User: The target is a rhodanese-like domain-containing protein from Bacteroidota: MKRVLLMWSALLALVGCGSAQDKPAPGASPAYAALLKTLYKNTVPTLSAAELARLRQRQPALILLDTRSAAEYQVSHLPGARFIDYDAFTAAAVRDLPREQPVVVYCSVGVRSERIGEQLKALGFRDVRNLYGGLFQWSNEARPLIDAHGPTQRVHPYSALWGTWLTRAEKAYQ

The starting minibinder is: DEEQTADEDAALYQNARFLGTLFGDNLNQPGKLPVKFSKAQMARIMRNYQKLVREHKKRKAARKAAQ

Computed backbone of the complex, before any changes:
């Protein structure tokens, strides 16, 4: 009961600024950026969702790795992303990938993917970058997501608490 | 700018509430964090959380005194 009341109060106390809703979505909210600054080790260079979108247009051979769970990937993922199970990751999962090709890793918010990015660098990948703010930021900027059936607005929120950082998506666990 | 200050206060509050809830829930449901944080990372996160709480309280008190 206390935990439910605290979560309910926290969620209801999060009042969005009305003026922010009237502006273009330029990037991560100040609150989300402050969270990521706290959570990131900064061991893997980042790129923004806008930079990734441009990079994919210029470099069709870009390797894009979704480093979440299978359930998260099945709900939706970035177009063209290869699934890499965070919990089961070994060097074998990427043995076939050329080390000179640029690689972008992502997860929900960028924490798990930073860990995978560290391991890829140790395996000799020459150019590894982490999607800043992860799939959540990609979704909050209204960028394309797909599932097995095509385009979707659904996003797996990892948990109810983490899902509070999603601003546009339909939250789904399956 | 009073609107910018209010936005900064809201961001501080949201972040502090999220971190406090996240780590409170972890005491009851271990393994719900997305990764294992080292002791050094946990100490840094906790210092940042305490700083956010102190800054929020300070800003709230300053706004009340200016009324």
């Amino acid at each position: 009961m206390k935990r439910v009341l605290l979560m309910w109060s926290a969620l209801l106390a999060l009042v969005g600024c009305g003026s922010a809703q009237d502006k273009p979505a330029p990037g991560a909210s100040p609150a989300y950026a402050a969270l990521l600054k706290t959570l990131y080790k900064n061991t893997v260079p980042t790129l923004s969702a806008a930079e990734l979108a441009r990079l994919r247009q210029r470099q069709p051979a870009l390797i894009l790795l979704d480093t979440r769970s299978a359930a998260e990937y099945q709900v939706s993922h970035l177009p063209g992303a290869r699934f890499i199970d965070y919990d089961a990751f070994t060097a074998a999962a990427v043995r076939d990938l050329p080390r000179e090709q640029p690689v972008v890793v992502y997860c929900s918010v960028g924490v798990r993917s930073e860990r995978i990015g560290e391991q890829l660098k140790a395996l000799g990948f020459r150019d590894v970058r982490n999607l800043y703010g992860g799939l959540f930021q990609w979704s909050n900027e209204a960028r394309p997501l797909i599932d097995a059936h095509g385009p979707t607005q659904r996003v797996h929120p990892y948990s109810a608490l983490w899902g509070t950082w999603l601003t546009r998506a339909e939250k789904a666990y399956q | 700018d009073e609107e910018q200050t209010a936005d900064e206060d809201a961001a501080l509050y949201q972040n502090a509430r999220f971190l406090g809830t996240l780590f409170g829930d972890n005491l009851n449901q271990p393994g719900k964090l997305p990764v294992k944080f080292s002791k050094a990372q946990m100490a840094r996160i906790m210092r940042n959380y305490q700083k956010l709480v102190r800054e929020h309280k300070k800003r709230k008190a300053a706004r009340k005194a200016a009324q």

Model: Every structure and outcome here reflects a computed view of the interface, not a laboratory measurement.

User: In the binder's first helix, Asn15 hydrogen-bonds to target Ala31's backbone and touches Ala34 and Leu35, while binder Leu22 meets target Leu161 and Trp162. Does Asn15Ile/Leu22Tyr enhance predicted affinity?

Model: No, it is predicted comparable, so the start remains the parent, the design to beat. Both new residues keep the same neighbours, and added nonpolar contact may offset the lost hydrogen bond.

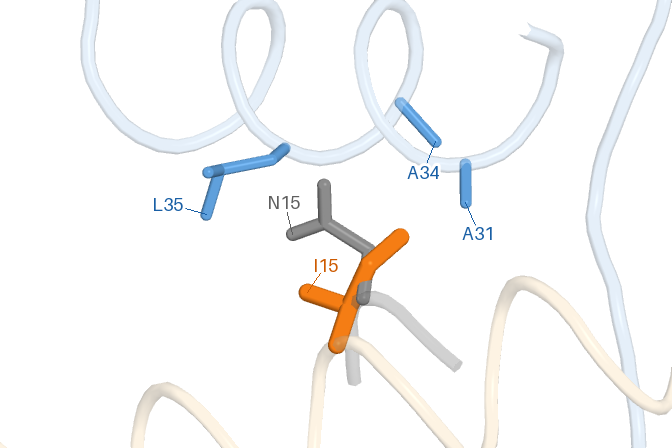
Asn15Ile beside target Ala31, Ala34 and Leu35, with the old side chain gray, the new orange and the target blue. Dashes in these pictures mark polar contacts in a single prediction; the text goes by what most predictions agree on, which may be fewer bonds.

User: Binder Phe18, in that helix, nestles among target Leu35, Leu161, Trp162 and Trp165. Would Phe18Val make the complex more or less stable?

Model: Less stable, as modelled. Valine reaches only target Leu35 and is probably too small to span this hydrophobic patch.

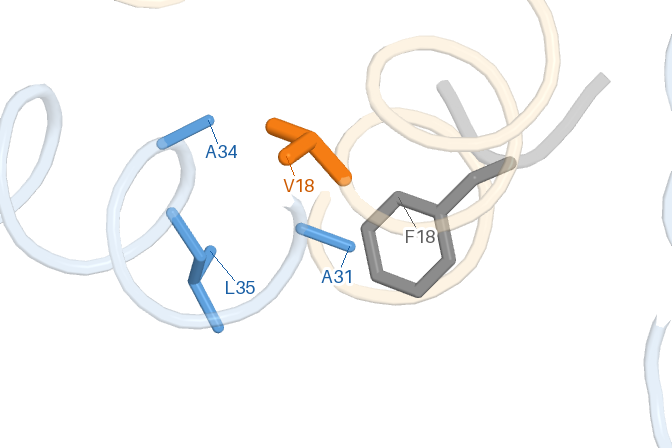
Phe18Val with target Ala31, Ala34 and Leu35.

User: Gly24, also in the first helix, has no steady target contact. Is Gly24Glu harmful or helpful?

Model: Helpful, by prediction, and it joins the parent. Glutamate finds no steady partner either, so its contacts don't explain the gain. The binder shifts, adding hydrogen bonds to target Thr164 and Tyr158 while its Leu22 loses contact.

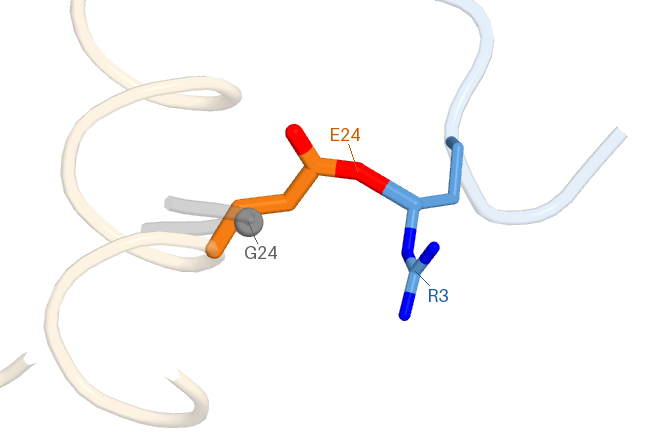
Gly24Glu with target Arg3.

User: In the binder's loop, Pro34 touches target Arg112, Tyr158 and Trp162, and Val35 touches target Tyr86, Val111, Arg112 and Arg115. Arg59, in its second helix, has no steady partner. Is Pro34Met/Val35Trp/Arg59Ile predicted to bind better?

Model: No, predicted far worse. Methionine keeps proline's neighbours, but tryptophan meets only target Val111 and Trp162. It may be too bulky for valine's niche, though no swap is tested alone.

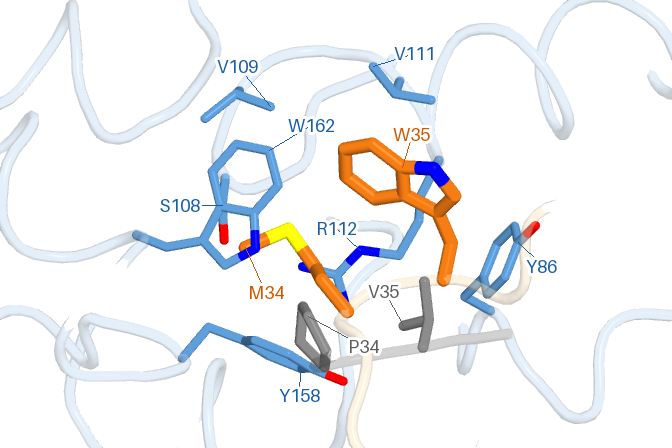
Pro34Met/Val35Trp with target Tyr86, Val111, Arg112, Tyr158 and Trp162.

User: Binder Phe18 fills the hydrophobic patch, and second-helix Gln41 touches target Lys41 and hydrogen-bonds to target Arg115. Quick check on Phe18Tyr/Gln41Phe: gain, loss or wash?

Model: A large predicted loss, with no reliable placement of the binder. Burying a hydroxyl or removing the arginine's polar partner could each be responsible.

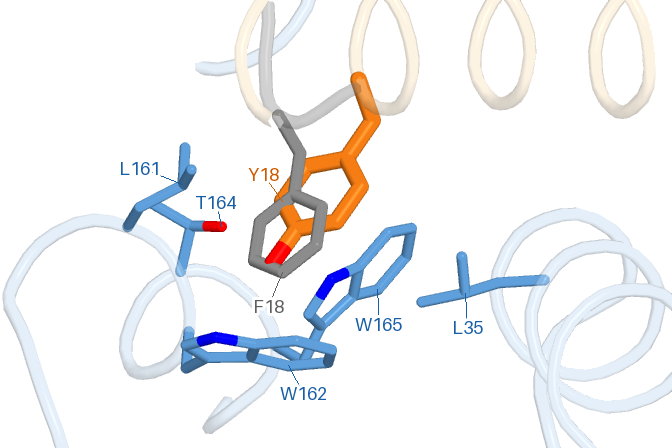
Phe18Tyr with target Leu35, Leu161, Trp162 and Trp165.

User: In the first helix, Asp7 lacks steady contact, while Asn15 bonds to target Ala31 and now touches target Trp165. Does Asp7Ile/Asn15Val gain or lose affinity?

Model: It gains predicted affinity and becomes the parent. Isoleucine reaches target Gln21 and Pro30, and valine lies against target Ala31, Ala34 and Leu35. Nonpolar side chains plausibly suit this largely nonpolar surface, although the credit can't be divided.

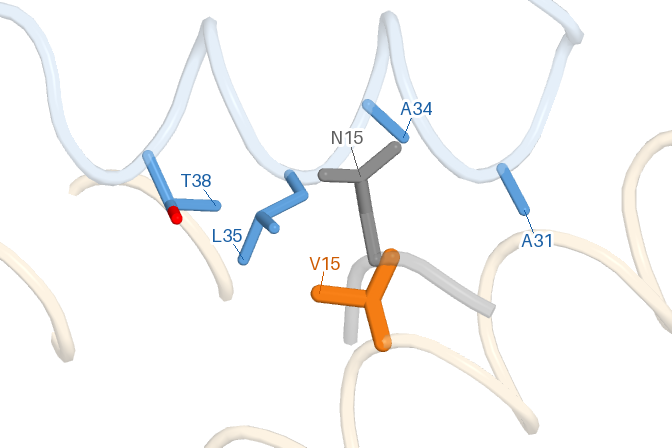
Asn15Val with target Ala31, Ala34, Leu35 and Thr38.

User: Binder Phe18 retains its patch, loop Pro34 touches target Tyr158, and second-helix Gln50 grazes target Met7. Does Phe18Ile/Pro34Tyr/Gln50Ile enhance affinity?

Model: No, predicted affinity is greatly diminished. Binder Ile18 misses target Leu35 and Trp162, the tyrosine still meets target Tyr158, and binder Ile50 has no steady partner. Losing the phenyl ring is a likely contributor, given Phe18Val.

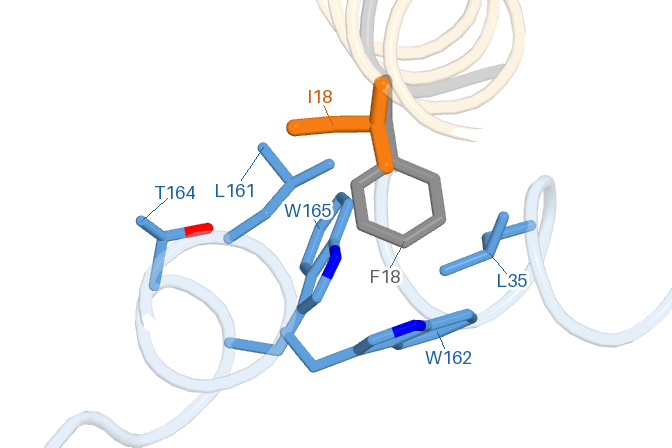
Phe18Ile with target Leu35, Leu161, Trp162 and Trp165.

User: Beside binder Phe18 and its patch, Leu19 touches target Trp8, Leu35 and Thr38. Would Phe18Asp/Leu19Met make the complex more or less stable?

Model: Less stable, in the prediction. The binder docks differently, with methionine taking over the patch and aspartate disengaged, probably because burying a charge is costly.

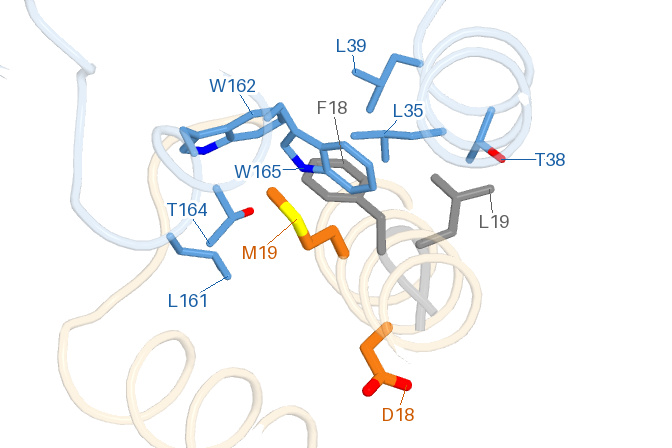
Phe18Asp/Leu19Met with target Leu35, Leu161, Trp162 and Trp165.

User: The binder's first-helix Tyr13 rests on target Leu12. Its second-helix Arg44 bonds to target Leu39's backbone and touches target Lys41. Is Tyr13Leu/Arg44Tyr harmful or helpful?

Model: Neither, the prediction suggests, so the parent stays. Leucine only brushes the target. The new tyrosine keeps target Lys41 and bonds to target Tyr40's backbone, perhaps standing in for arginine.

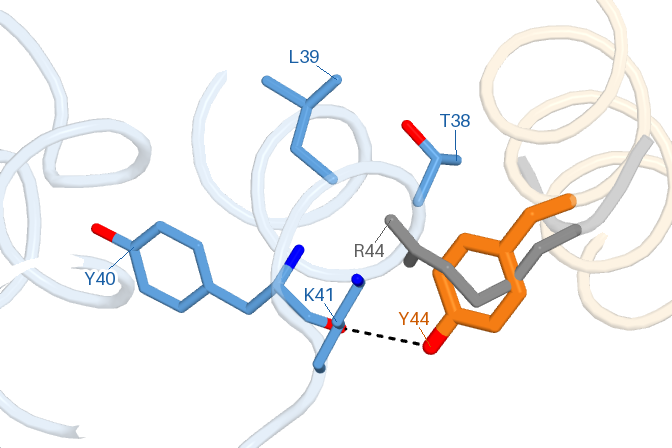
Arg44Tyr with target Thr38, Leu39, Tyr40 and Lys41.

User: With binder Phe18 in its patch and Arg44 on the target backbone, is Phe18His/Arg44Lys predicted to bind better?

Model: No, predicted comparable, and it isn't kept. Histidine touches target Leu35, Leu161 and Trp162 and hydrogen-bonds to Trp165, while lysine bonds to target Lys37's backbone. A flat ring and a long hydrogen-bond donor seem to preserve both roles.

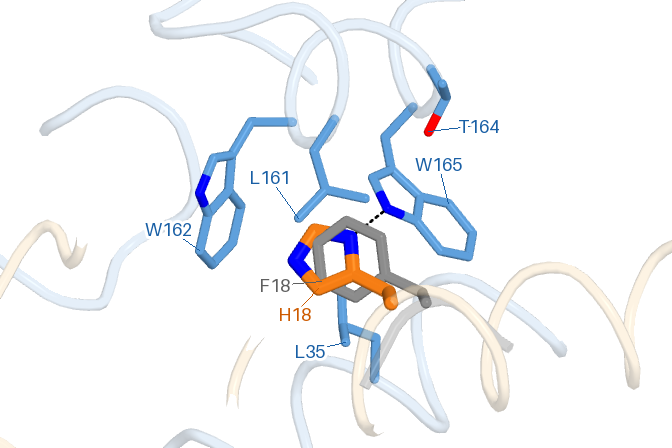
Phe18His with target Leu35, Leu161, Trp162 and Trp165.

User: In the binder's first helix, Asp9 and Leu12 skim target Val15, and Ala16 touches target Leu12. Is Asp9Gly/Leu12Arg/Ala16Met a gain, loss or wash?

Model: A large computed loss. None of the new residues holds a steady contact, and the binder shifts, losing its Asn48 bond to target Thr38. Glycine might loosen the helix, but this round can't single out a cause.

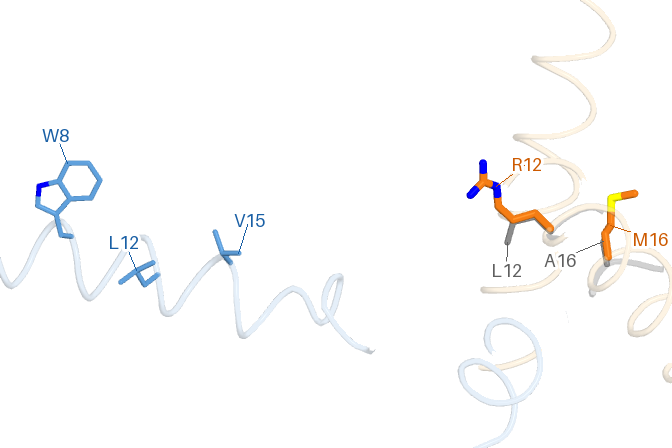
Leu12Arg/Ala16Met with target Trp8, Leu12 and Val15.

User: In the same helix, Asp9 skims target Val15, Tyr13 rests on target Leu12, and Asp25 grazes target Leu161. Explain whether Asp9Ala/Tyr13Thr/Asp25Ile gains or loses affinity.

Model: It gains modelled affinity, and all three swaps carry forward. Alanine and threonine have no steady partners, and isoleucine merely grazes target Leu161, so local contacts explain little. The benefit may be indirect: binder Lys36, Phe37 and Arg44 pick up target Arg115, Val111 and Tyr40, respectively.

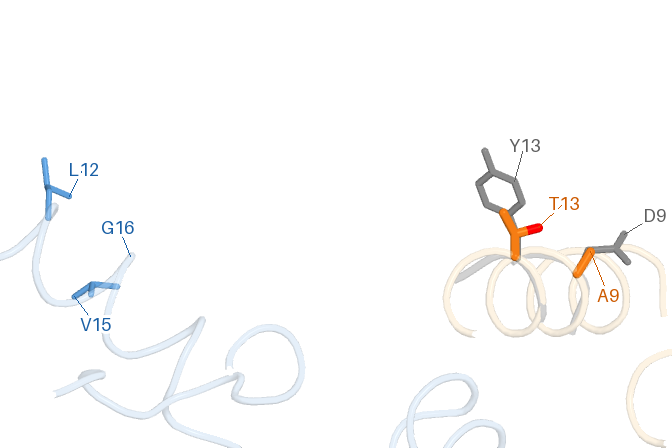
Asp9Ala/Tyr13Thr with target Leu12, Val15 and Gly16.

User: First-helix Thr21 leans on target Leu161. Does Thr21Gln enhance affinity over the parent?

Model: No, expected affinity is comparable, and threonine stays. Glutamine meets the same leucine, suggesting some tolerance here.

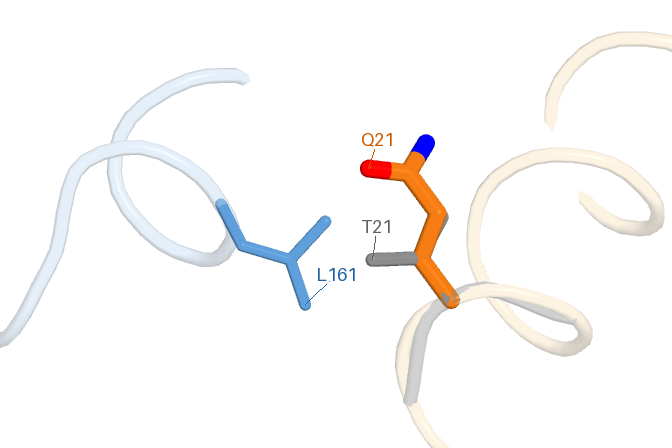
Thr21Gln with target Leu161.

User: Second-helix Ile45 sits against target Thr38 and Leu39. Would Ile45Gln make the complex more or less stable?

Model: Far less stable, as modelled. Glutamine scarcely reaches either residue, and the binder's loop loses contacts with target Val111 and Arg115. This lone swap suggests that hydrophobic packing here also steadies the loop.

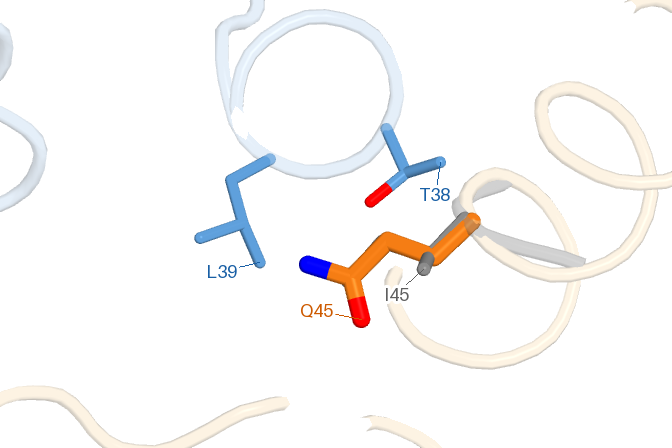
Ile45Gln with target Thr38 and Leu39.

User: Gly31, in the binder's loop, lightly brushes target Tyr158. Is Gly31Met harmful or helpful?

Model: Harmful, by prediction. Methionine finds no steady partner, and binder Pro34 loses target Arg112 and Trp162. Glycine may permit a loop shape that methionine disfavors.

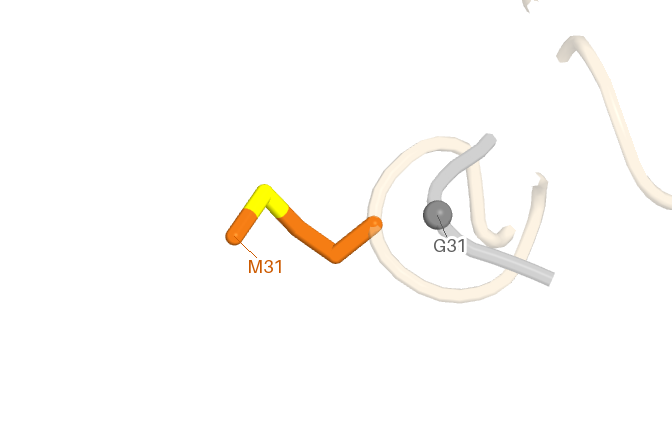
Gly31Met, with no target residue close enough to draw.

User: Binder loop residue Phe37 touches target Val111. Binder Arg44 bonds to the backbone of target Leu39 and Tyr40 and touches Lys41. Is Phe37Glu/Arg44Glu predicted to bind better?

Model: No, predicted far worse, and no trustworthy bound arrangement emerges. Glutamate neither matches a nonpolar surface nor donates hydrogen bonds to backbone carbonyls, so either swap could be costly.

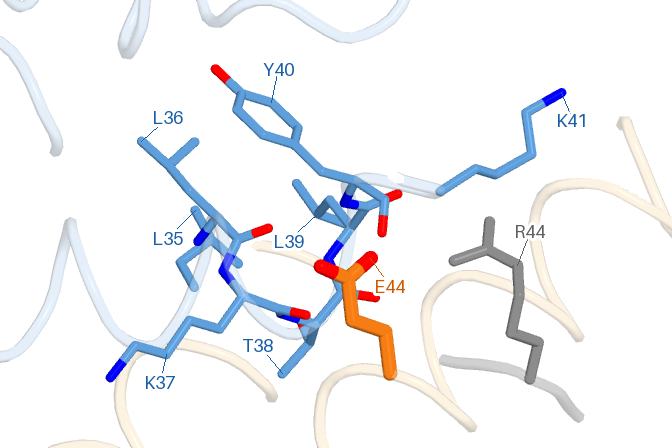
Arg44Glu laid onto the parent's pose, with target Thr38, Leu39, Tyr40 and Lys41.

User: In the binder's second helix, Gln41 bonds to target Arg115, Tyr49 touches target Thr38, and Lys51 lacks steady contact. Is Gln41Asp/Tyr49Phe/Lys51Arg a gain, loss or wash?

Model: A predicted wash, leaving the parent unchanged. Aspartate forms a salt bridge with target Arg115, phenylalanine adds target Trp8 and Leu11, and arginine grazes target Lys37. Binder Arg44 loses its bond to target Tyr40, possibly offsetting these additions.

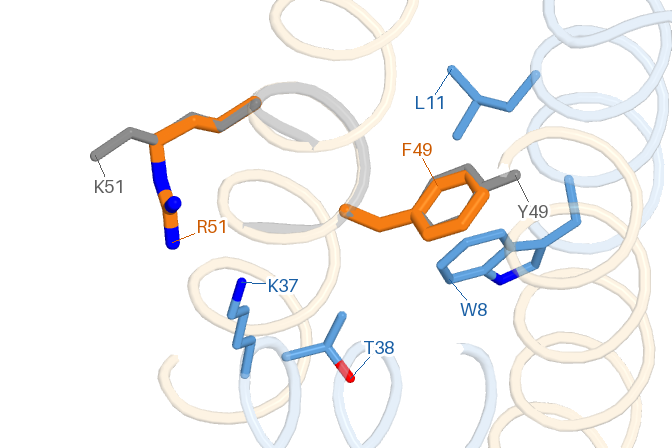
Tyr49Phe/Lys51Arg with target Trp8, Leu11, Lys37 and Thr38.

User: Which design comes out best overall?

Model: The one carrying Asp7Ile/Asp9Ala/Tyr13Thr/Asn15Val/Gly24Glu/Asp25Ile, which has a confidently modelled interface and is predicted to bind far better than the start: DEEQTAIEAAALTQVARFLGTLFEINLNQPGKLPVKFSKAQMARIMRNYQKLVREHKKRKAARKAAQ

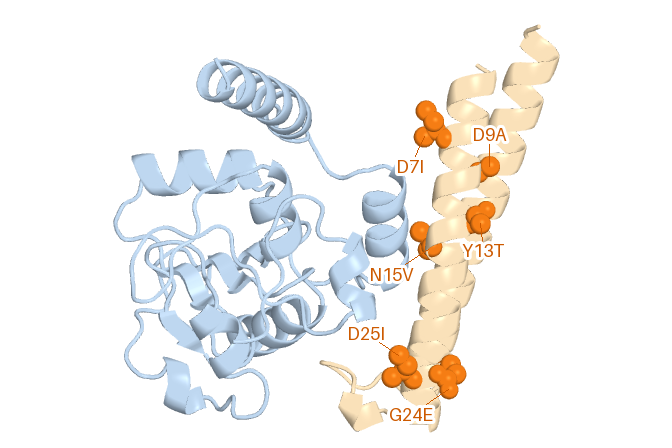
The final complex, with the target pale blue, the binder pale orange and side chains that differ from the start as orange spheres.

User: What does this target want from a binder?

Model: The predictions favor a nonpolar face on the binder's first helix. Its Phe18 spans target Leu35, Leu161, Trp162 and Trp165, and histidine is the only replacement tried that appears tolerated. Binder Ile7 and Val15, favored as a pair, cover target Pro30, Ala31, Ala34 and Leu35.

In the binder's loop, they favor glycine at 31, compact Pro34 and Val35 against target Arg112 and its surroundings, and hydrophobic Phe37 on target Val111. The second helix does best with hydrophobic Ile45 on target Thr38 and Leu39, a hydrogen-bond donor at 44 for the target backbone, and a polar or acidic residue at 41 facing target Arg115.

The clearest things to avoid are shrinking binder Phe18, making Ile45 polar and enlarging Gly31. Combined swaps also caution against tyrosine or aspartate at 18, great bulk at 35, phenylalanine at 41, and acids at 37 and 44, though their individual costs remain uncertain.